# Antibody Fv variants against a non-heme iron oxygenase ferredoxin subunit

Target, the non-heme iron oxygenase ferredoxin subunit from Gammaproteobacteria (residues unprefixed): MTSKTPGKKPAEPLGEFTRFCPLADVPAGTRKALKMGDSWVLVINANDRLFAVAGLCSHQAKPLLNGRVRNCRITCPVHGARFDLATGEALDLPATKPIATYDLRVVDGWIEVCL

Starting Fv (heavy chain H: and light chain L:, each numbered sequentially): VH: QVQLQESGPGLVAPSQSLSITCTVSGFSLTDYVVNWVRQPPGKGLEWLGMIWNEGDTYYNSALKSRLSISKDNSKSQVFLKMNSLHTDDTARYYCARQQFKALDYWGQGTTVTVSS VL: DIVLTQSPASLSASVGETVTITCRASGNANDLVAWYQQKQGKSPQLLVYYATTLADGVPSRFSGSGSGTQYSLKINSLQPDDFGSYYCQHQDDISTFGGGTKLEIK

The predicted pose of the binder on its target:
């Protein structure tokens, strides 16, 4: 018998994972952005590590999709602010606030994201 | 077509150093992580280490004091160096490309024999 | 560091049989488990990644399963070409292999 019983945990609500895309769509060195509910979500495969972050820069809400990724950091292509992909931390002016990061998992060949 | 090919010295004396070159084609070392794995004769696979796109390296904790992995992206080459060889380091040495936390393409391997 | 205990170490089976090979991790592997086949004298070939996803070109009679600390590779309807050695691997920032399973014709 191999059932999980997640309802026995603390009363605080558990995050809900939603399918984002097939894992095979995001091979090493690539990324994909999708709108999930009211939020743009950017999934990035950097150094064969998957990250899920806000699709918009925290400075003036500009798209991050085409930002350069290096050393697990993404550069906003409009204003040049960098963000750490693991933490969302803003690393350079003009951005001073972090971008959202989301929990991510791979289940049955799909990337799933928890907003 | 993705290919990896190892080239090594064949025979090396104990206490000396091993250098092996992995030449890759069909993909860029700026996009993929490359791993080194060895297999002693008649035994299982042993992970040695990996090198990330930007050059950061990770090593098998039991071997890391003797290992050095480097690369030259422009030559499509990854290098393995192992110091202070023992006869127990006799093995077939492989390089392999990483994708989705697995090794999807392997070289044919090169045999290194450590003996007097 | 995660240690993988693979069992059995060797297994004899006939063509047409179904076999299962197991891989137990010393801690939660988070489905970062791959399976490889190695035929005599050849390089390993990837069968399964992320615990359950078949690699391109791998026949559907191979399947991976498991979660947490317990993972399995199942081979249905063994073919003559399936005999050889099988390895599990956990891959994160560092990697480890299981000890291997030699699958021999009975």
């Amino acid at each position: 018998m191999t059932s999980k019983t997640p309802g026995k945990k603390p009363a605080e609500p558990l995050g809900e994972f939603t399918r984002f895309c097939p894992l095979a769509d995001v091979p090493a060195g690539t990324r994909k952005a999708l709108k999930m509910g009211d939020s743009w979500v950017l999934v990035i495969n950097a150094n064969d590590r998957l990250f899920a972050v806000a699709g918009l820069c925290s400075h003036q809400a500009k798209p991050l999709l085409n930002g350069r990724v290096r050393n697990c950091r993404i550069t906003c292509p409009v204003h040049g602010a960098r963000f750490d992909l693991a933490t969302g931390e803003a690393l350079d002016l003009p951005a001073t606030k972090p971008i959202a990061t989301y929990d991510l998992r791979v289940v049955d060949g799909w990337i799933e994201v928890c907003l | 077509q993705v290919q990896l090919q190892e080239s090594g010295p064949g025979l090396v004396a104990p206490s000396q150093s091993l250098s092996i070159t992995c030449t890759v084609s069909g993909f860029s070392l700026t996009d993929y992580v490359v791993n080194w794995v060895r297999q002693p004769p008649g035994k299982g696979l042993e992970w040695l280490g990996m090198i990330w796109n930007e050059g950061d390296t990770y090593y098998n904790s039991a071997l890391k004091s003797r290992l050095s992995i480097s690369k030259d992206n422009s030559k499509s080459q990854v290098f393995l160096k192992m110091n202070s060889l023992h006869t127990d380091d006799t093995a077939r040495y492989y390089c392999a490309r990483q994708q989705f936390k697995a090794l999807d393409y392997w070289g044919q391997g090169t045999t290194v024999t450590v003996s007097s | 560091d995660i240690v993988l205990t693979q069992s059995p170490a060797s297994l004899s089976a006939s063509v047409g049989e179904t076999v299962t090979i197991t891989c137990r991790a010393s801690g939660n592997a988070n489905d970062l488990v791959a399976w490889y086949q190695q035929k005599q004298g050849k390089s390993p070939q990837l069968l399964v990644y992320y615990a359950t996803t078949l690699a391109d070109g791998v026949p559907s009679r191979f399947s991976g399963s498991g979660s947490g600390t317990q993972y399995s590779l199942k081979i249905n309807s063994l073919q003559p070409d399936d005999f050889g050695s099988y390895y599990c691997q956990h891959q994160d920032d560092i990697s480890t292999f299981g000890g291997g399973t030699k699958l021999e014709i009975k």

All structures and binding changes were predicted by a computational model, and none was measured.

## Variant 1

Replacing H:Tyr32 with Leu, H:Gln98 with Met and L:Tyr49 with Phe was expected to reduce affinity greatly. In the starting design, the tyrosines lay against Ala28 and Leu23, respectively, and H:Gln98 hydrogen-bonded to Asp48. The variant could not be placed reliably. Methionine lacks the amide of glutamine, so the loss of that bond may have contributed.

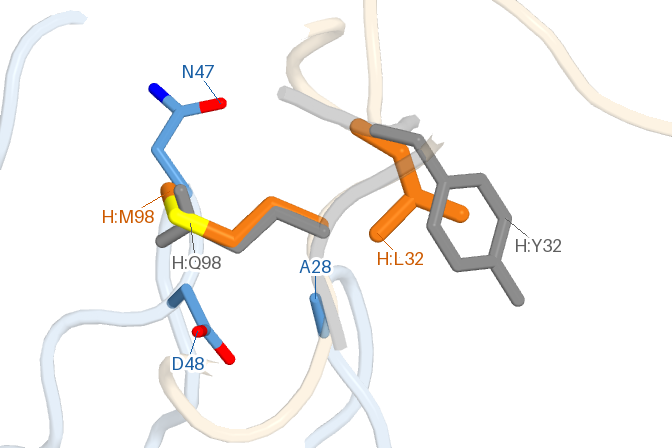
H:Gln98 to Met and H:Tyr32 to Leu near Ala28, Asn47 and Asp48, with old side chains gray, new ones orange and target residues blue. In every panel, a dashed line is a polar contact in that particular model; the description keeps to bonds found in a majority of the models.

## Variant 2

The combination of H:Trp52 to Asp, H:Lys101 to Gly and L:Thr52 to Asp was strongly disfavored by the calculation. H:Trp52 had covered Asn47 and Arg49, and the H:Lys101 backbone had bonded to Asp48. No dependable complex emerged. Glycine may have loosened CDR-H3, while L:Asp52 could have brought a like charge near Asp108.

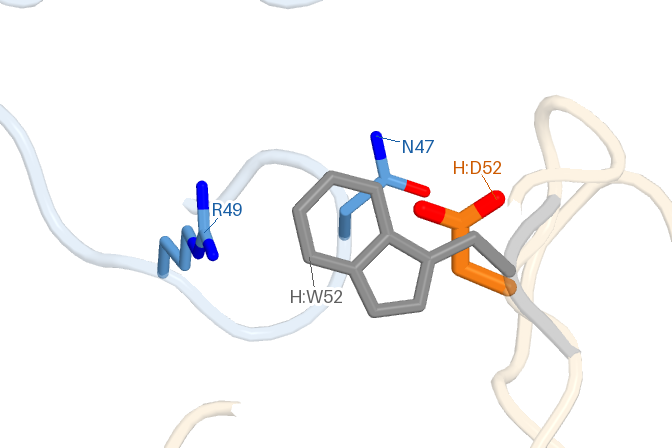
H:Trp52 to Asp beside Asn47 and Arg49, overlaid on the earlier pose.

## Variant 3

H:Asn53 to Ser, H:Glu54 to Ser and H:Phe100 to Ile together gave a large expected reduction in affinity. The two CDR-H2 residues had hydrogen-bonded to Asn47, and H:Phe100 had rested on Leu23, Ala24, Val26 and Pro27. The binding mode became uncertain, perhaps because shorter side chains weakened both patches at once.

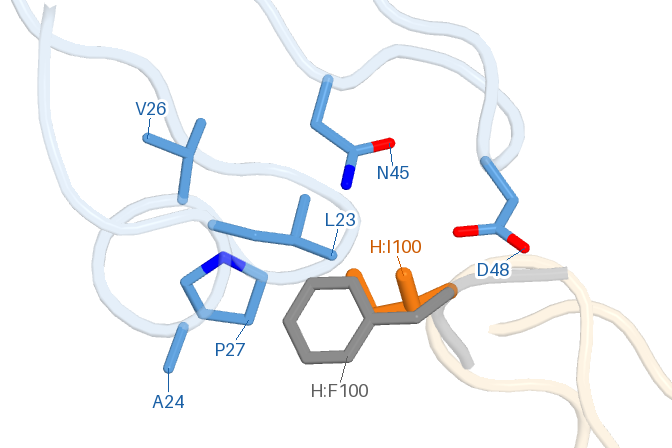
H:Phe100 to Ile near Leu23, Pro27 and Asp48, overlaid on the earlier pose.

## Variant 4

With H:Asp31 to Glu, L:Asp31 to Glu and L:Tyr50 to Phe, affinity was expected to fall sharply. Neither aspartate had made substantial contact, whereas L:Tyr50 had packed against Leu23 and Val106. The model found no convincing pose, and the earlier contacts did not explain why such conservative replacements cost so much.

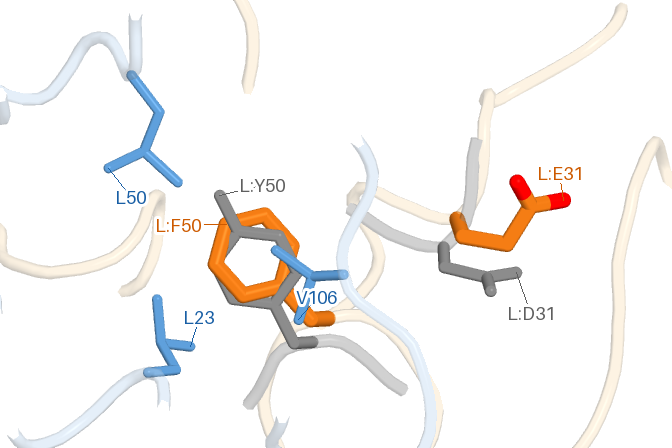
L:Tyr50 to Phe and L:Asp31 to Glu, shown with Leu23, Leu50 and Val106.

## Variant 5

Changing H:Phe100 to Leu, L:Asp31 to Gly and L:Tyr49 to His was heavily disfavored. H:Phe100 and the framework residue L:Tyr49 had both contacted Leu23, on a target helix. Smaller side chains may have covered this nonpolar surface poorly, although the predicted complex was too uncertain to show it.

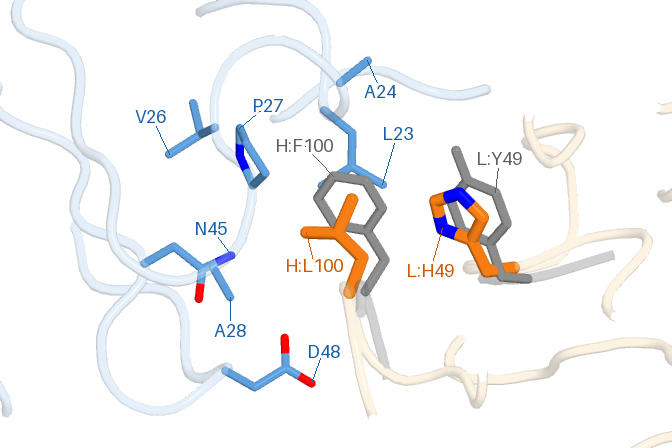
H:Phe100 to Leu and L:Tyr49 to His near Leu23, Ala24 and Pro27.

## Variant 6

H:Phe100 to Met, L:Asp31 to Glu and L:Tyr50 to Ser were expected to reduce affinity severely. Two aromatic rings on Leu23 gave way to a flexible chain and a small polar group, plausibly eroding hydrophobic packing. No reliable pose was obtained, and the starting design remained the best design so far.

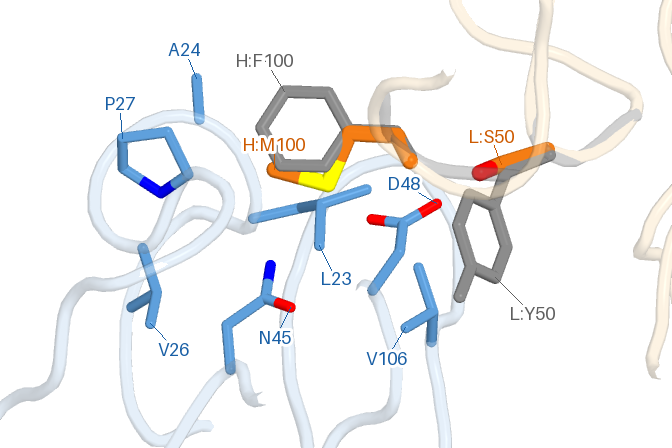
H:Phe100 to Met and L:Tyr50 to Ser near Leu23 and Val106, overlaid on the earlier pose.

## Variant 7

H:Trp52 to Asn, H:Asn53 to Ile and H:Lys101 to Arg were expected to enhance affinity, and all were carried forward. H:Asn52 still contacted Asn47 but no longer reached Arg49, and H:Ile53 kept the backbone bond to Asn47. H:Arg101 added a hydrogen bond to the Asp48 backbone, despite lying near the like-charged Arg49.

The pose shifted. H:Glu54 gained a backbone bond to Asn47, and L:Thr52 and L:Thr53 bonded to the main chain of Asp108 and Gly109, respectively. These additions may have outweighed the packing lost by H:Tyr32, H:Val33 and H:Glu54.

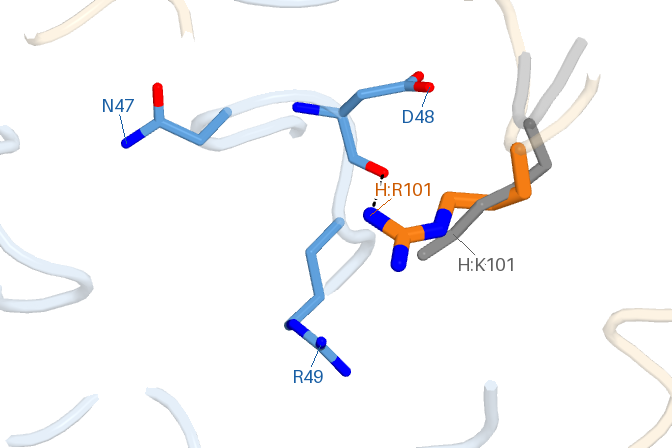
H:Lys101 to Arg beside Asn47, Asp48 and Arg49.

## Variant 8

Replacing H:Thr30 with Asp, H:Phe100 with Tyr and L:Thr53 with Asn was favored by the calculation, giving a new best design so far. L:Asn53 hydrogen-bonded to the backbone of Val106, Asp108 and Gly109, where threonine had bonded only to Gly109. An amide, able to donate and accept, suits such exposed main chain and may explain the gain.

H:Tyr100 kept Leu23 and the backbone bond to Asp48 but left Ala24 and Pro27. L:Tyr49 lost its packing on Leu23, L:Thr52 lost its bond to Asp108, and H:Asp30 made no lasting contact.

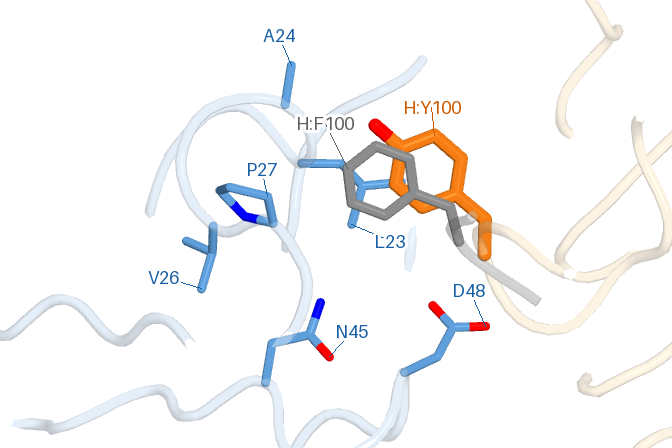
H:Phe100 to Tyr near Leu23, Ala24, Pro27 and Asp48.

## Variant 9

The set of H:Asn52 to Thr, H:Gln99 to Glu and L:Asn30 to Gln was disfavored relative to variant 8. Contacts changed little: H:Thr52 still met Asn47, and L:Gln30 only grazed Ser3. H:Glu99 placed a negative charge at the edge of Asp48, so repulsion was a possible cause.

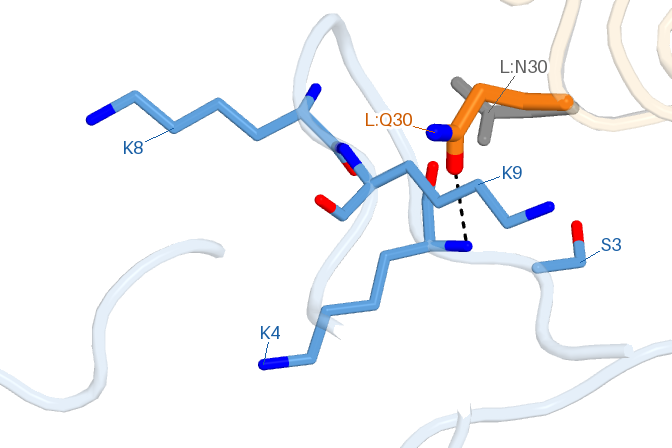
L:Asn30 to Gln, shown with Ser3, Lys4, Lys8 and Lys9.

## Variant 10

For H:Gln99 to Glu, H:Tyr100 to Phe and L:Asn53 to Thr, a large loss of affinity was expected. The last two replacements restored residues that had supported a defined complex in variant 7, yet here the pose was unresolved. Removing the amide that bonded to Val106, Asp108 and Gly109 may have compounded the effect of an acid near Asp48.

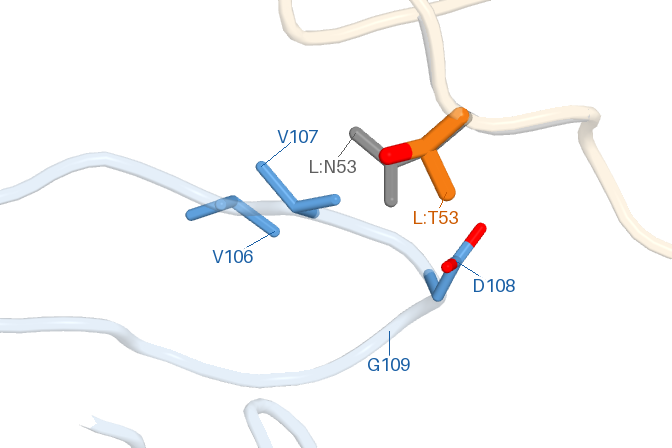
L:Asn53 to Thr beside Val106, Asp108 and Gly109, overlaid on the earlier pose.

## Variant 11

H:Asn52 to Gln, H:Ile53 to Gly and H:Tyr100 to Phe were strongly disfavored as a group. H:Phe100 recovered Ala24, Val26 and Pro27, and neighboring residues gained contacts with Ala28 and Asp48. H:Gln52 stayed on Asn47, but H:Gly53 and H:Glu54 lost their hydrogen bonds and packing there. This suggested that holding Asn47 mattered more than broader nonpolar contact.

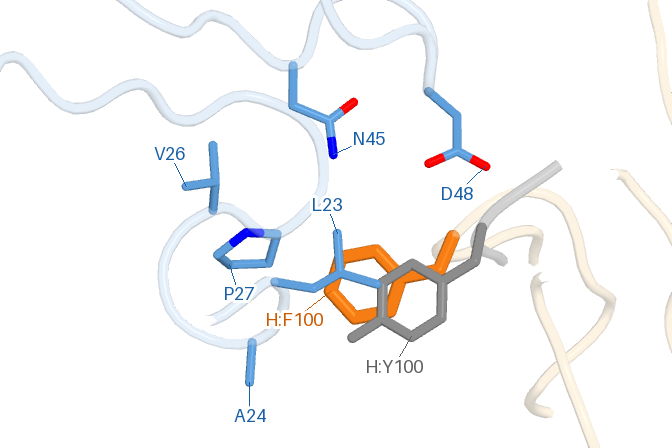
H:Tyr100 to Phe near Leu23, Ala24, Val26 and Pro27.

## Variant 12

Changing H:Asp31 to Met, L:Tyr49 to Asn and L:Tyr50 to Asn was expected to reduce affinity substantially. The first two positions had been peripheral, but L:Tyr50 had bridged Leu23 and Val106. A short polar amide is probably a poor substitute against these aliphatic side chains, and the model settled on no clear arrangement.

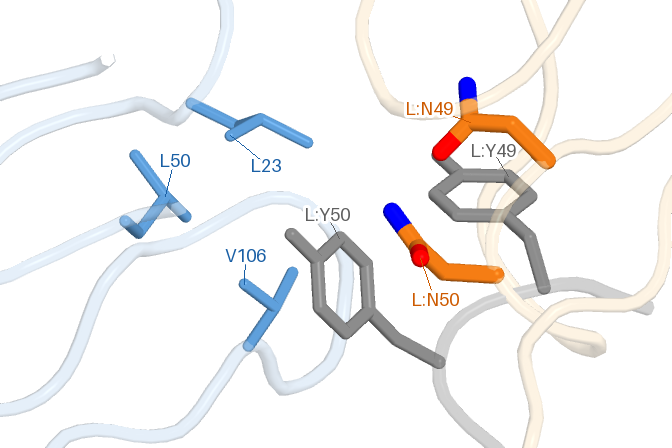
L:Tyr50 to Asn and L:Tyr49 to Asn near Leu23, Leu50 and Val106.

## Variant 13

The calculation weighed H:Val33 to Ser, L:Asp92 to Gln and L:Asp93 to Glu, and disfavored them. Both CDR-L3 aspartates had formed salt bridges with Arg49. L:Glu93 kept its bridge, but neutral L:Gln92 could not, and H:Ser33 lost marginal contacts with Asn47 and Asp48. H:Arg101 gained a bond to the Asn47 backbone and no longer crowded Arg49, apparently without compensating.

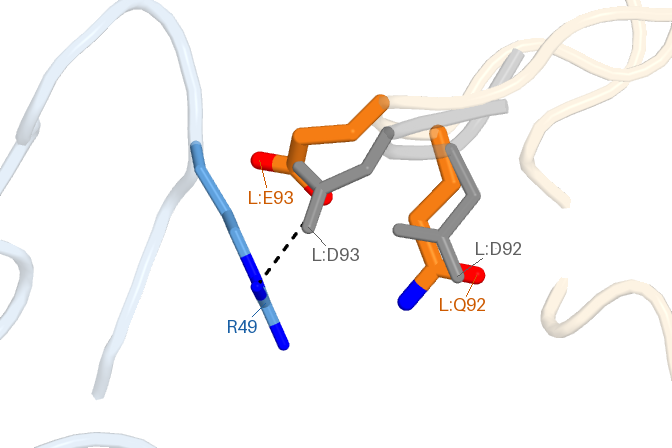
L:Asp93 to Glu and L:Asp92 to Gln beside Arg49.

## Variant 14

H:Asp104 to Arg, L:Leu32 to Ala and L:Asp93 to Asn were expected to enhance affinity, and this variant replaced variant 8 as the best design so far. L:Asn93 traded a salt bridge for packing against Arg49, while L:Asp92 retained its bridge. H:Val33 regained Asn47, and H:Arg101 lost packing on Asp48. Neither H:Arg104 nor L:Ala32 made steady target contact, so the interface did not clearly account for the gain.

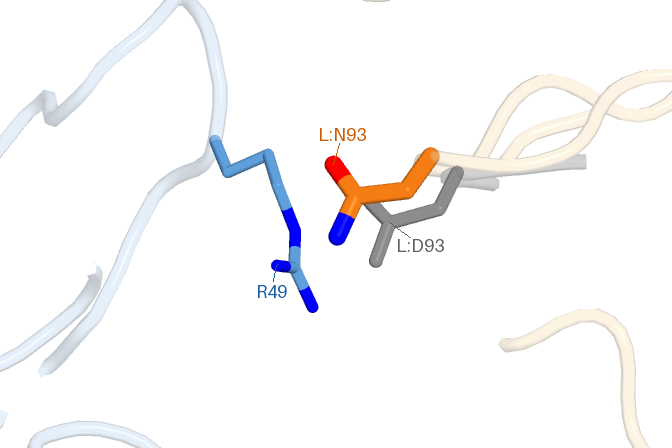
L:Asp93 to Asn beside Arg49.

## Variant 15

Combining H:Arg101 to Gly, L:Tyr50 to His and L:Asp92 to Leu was expected to reduce affinity greatly. These residues had supplied a backbone bond to Asp48, packing on Leu23 and Val106, and the remaining salt bridge to Arg49, respectively. No trustworthy pose resulted, possibly because all three anchors were disturbed together.

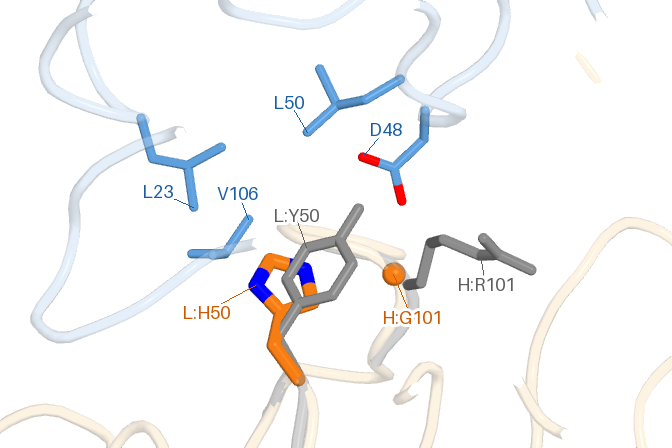
L:Tyr50 to His and H:Arg101 to Gly near Leu23, Asp48 and Val106, overlaid on the earlier pose.

## Variant 16

H:Asn52 to Gly, H:Asp56 to Ser and L:Asp92 to Gly were markedly disfavored by the calculation. H:Gly52 and H:Ser56 only brushed Asn47, H:Ile53 and H:Glu54 lost packing there, and H:Glu54 also lost its backbone bond. The salt bridge from position L:92 disappeared. New contacts with Ala28 and Asp48, and a hydrogen bond from L:Asn93 to Arg49, seemingly did not offset these losses.

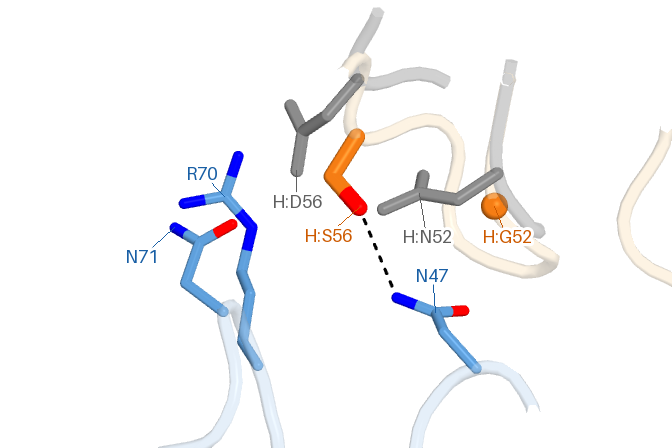
H:Asp56 to Ser and H:Asn52 to Gly near Asn47, Arg70 and Asn71.

## Final design and target preferences

Variant 14, carrying the replacements from variants 7, 8 and 14, was the best overall. It had a confidently modelled interface and was expected to enhance affinity greatly over the start.

Final sequence: VH: QVQLQESGPGLVAPSQSLSITCTVSGFSLDDYVVNWVRQPPGKGLEWLGMINIEGDTYYNSALKSRLSISKDNSKSQVFLKMNSLHTDDTARYYCARQQYRALRYWGQGTTVTVSS VL: DIVLTQSPASLSASVGETVTITCRASGNANDAVAWYQQKQGKSPQLLVYYATNLADGVPSRFSGSGSGTQYSLKINSLQPDDFGSYYCQHQDNISTFGGGTKLEIK

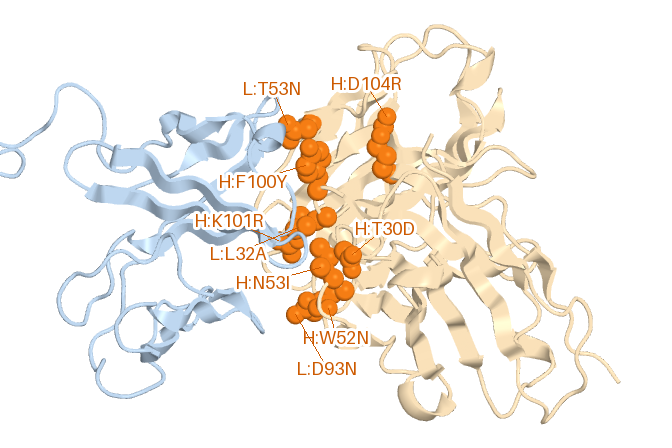
The final complex, with the target pale blue, the binder pale orange and side chains that differ from the start as orange spheres.

Because replacements were always made in groups, preferences at single positions remained inferences. The predictions favored a close hold on the Asn47–Asp48 loop. H:Val33, H:Asn52, H:Ile53 and H:Glu54 surrounded Asn47, with the glutamate also forming a salt bridge to Arg70 and a hydrogen bond to the Asn71 backbone. Asp48 was held by the polar H:Gln98 and the backbones of H:Tyr100 and H:Arg101.

The calculation also favored aromatic residues at H:100 and L:50 against Leu23, with tyrosine at L:50 extending to Val106, and an amide at L:53 facing the backbone of Val106, Asp108 and Gly109. At Arg49, it favored an acid at L:92 and accepted a neutral amide at L:93.

The features to avoid, all seen only in disfavored variants, were glycine at H:52, H:53 or H:101, an aliphatic residue at H:100, an acid at H:99, and loss of L:Tyr50 or L:Asp92.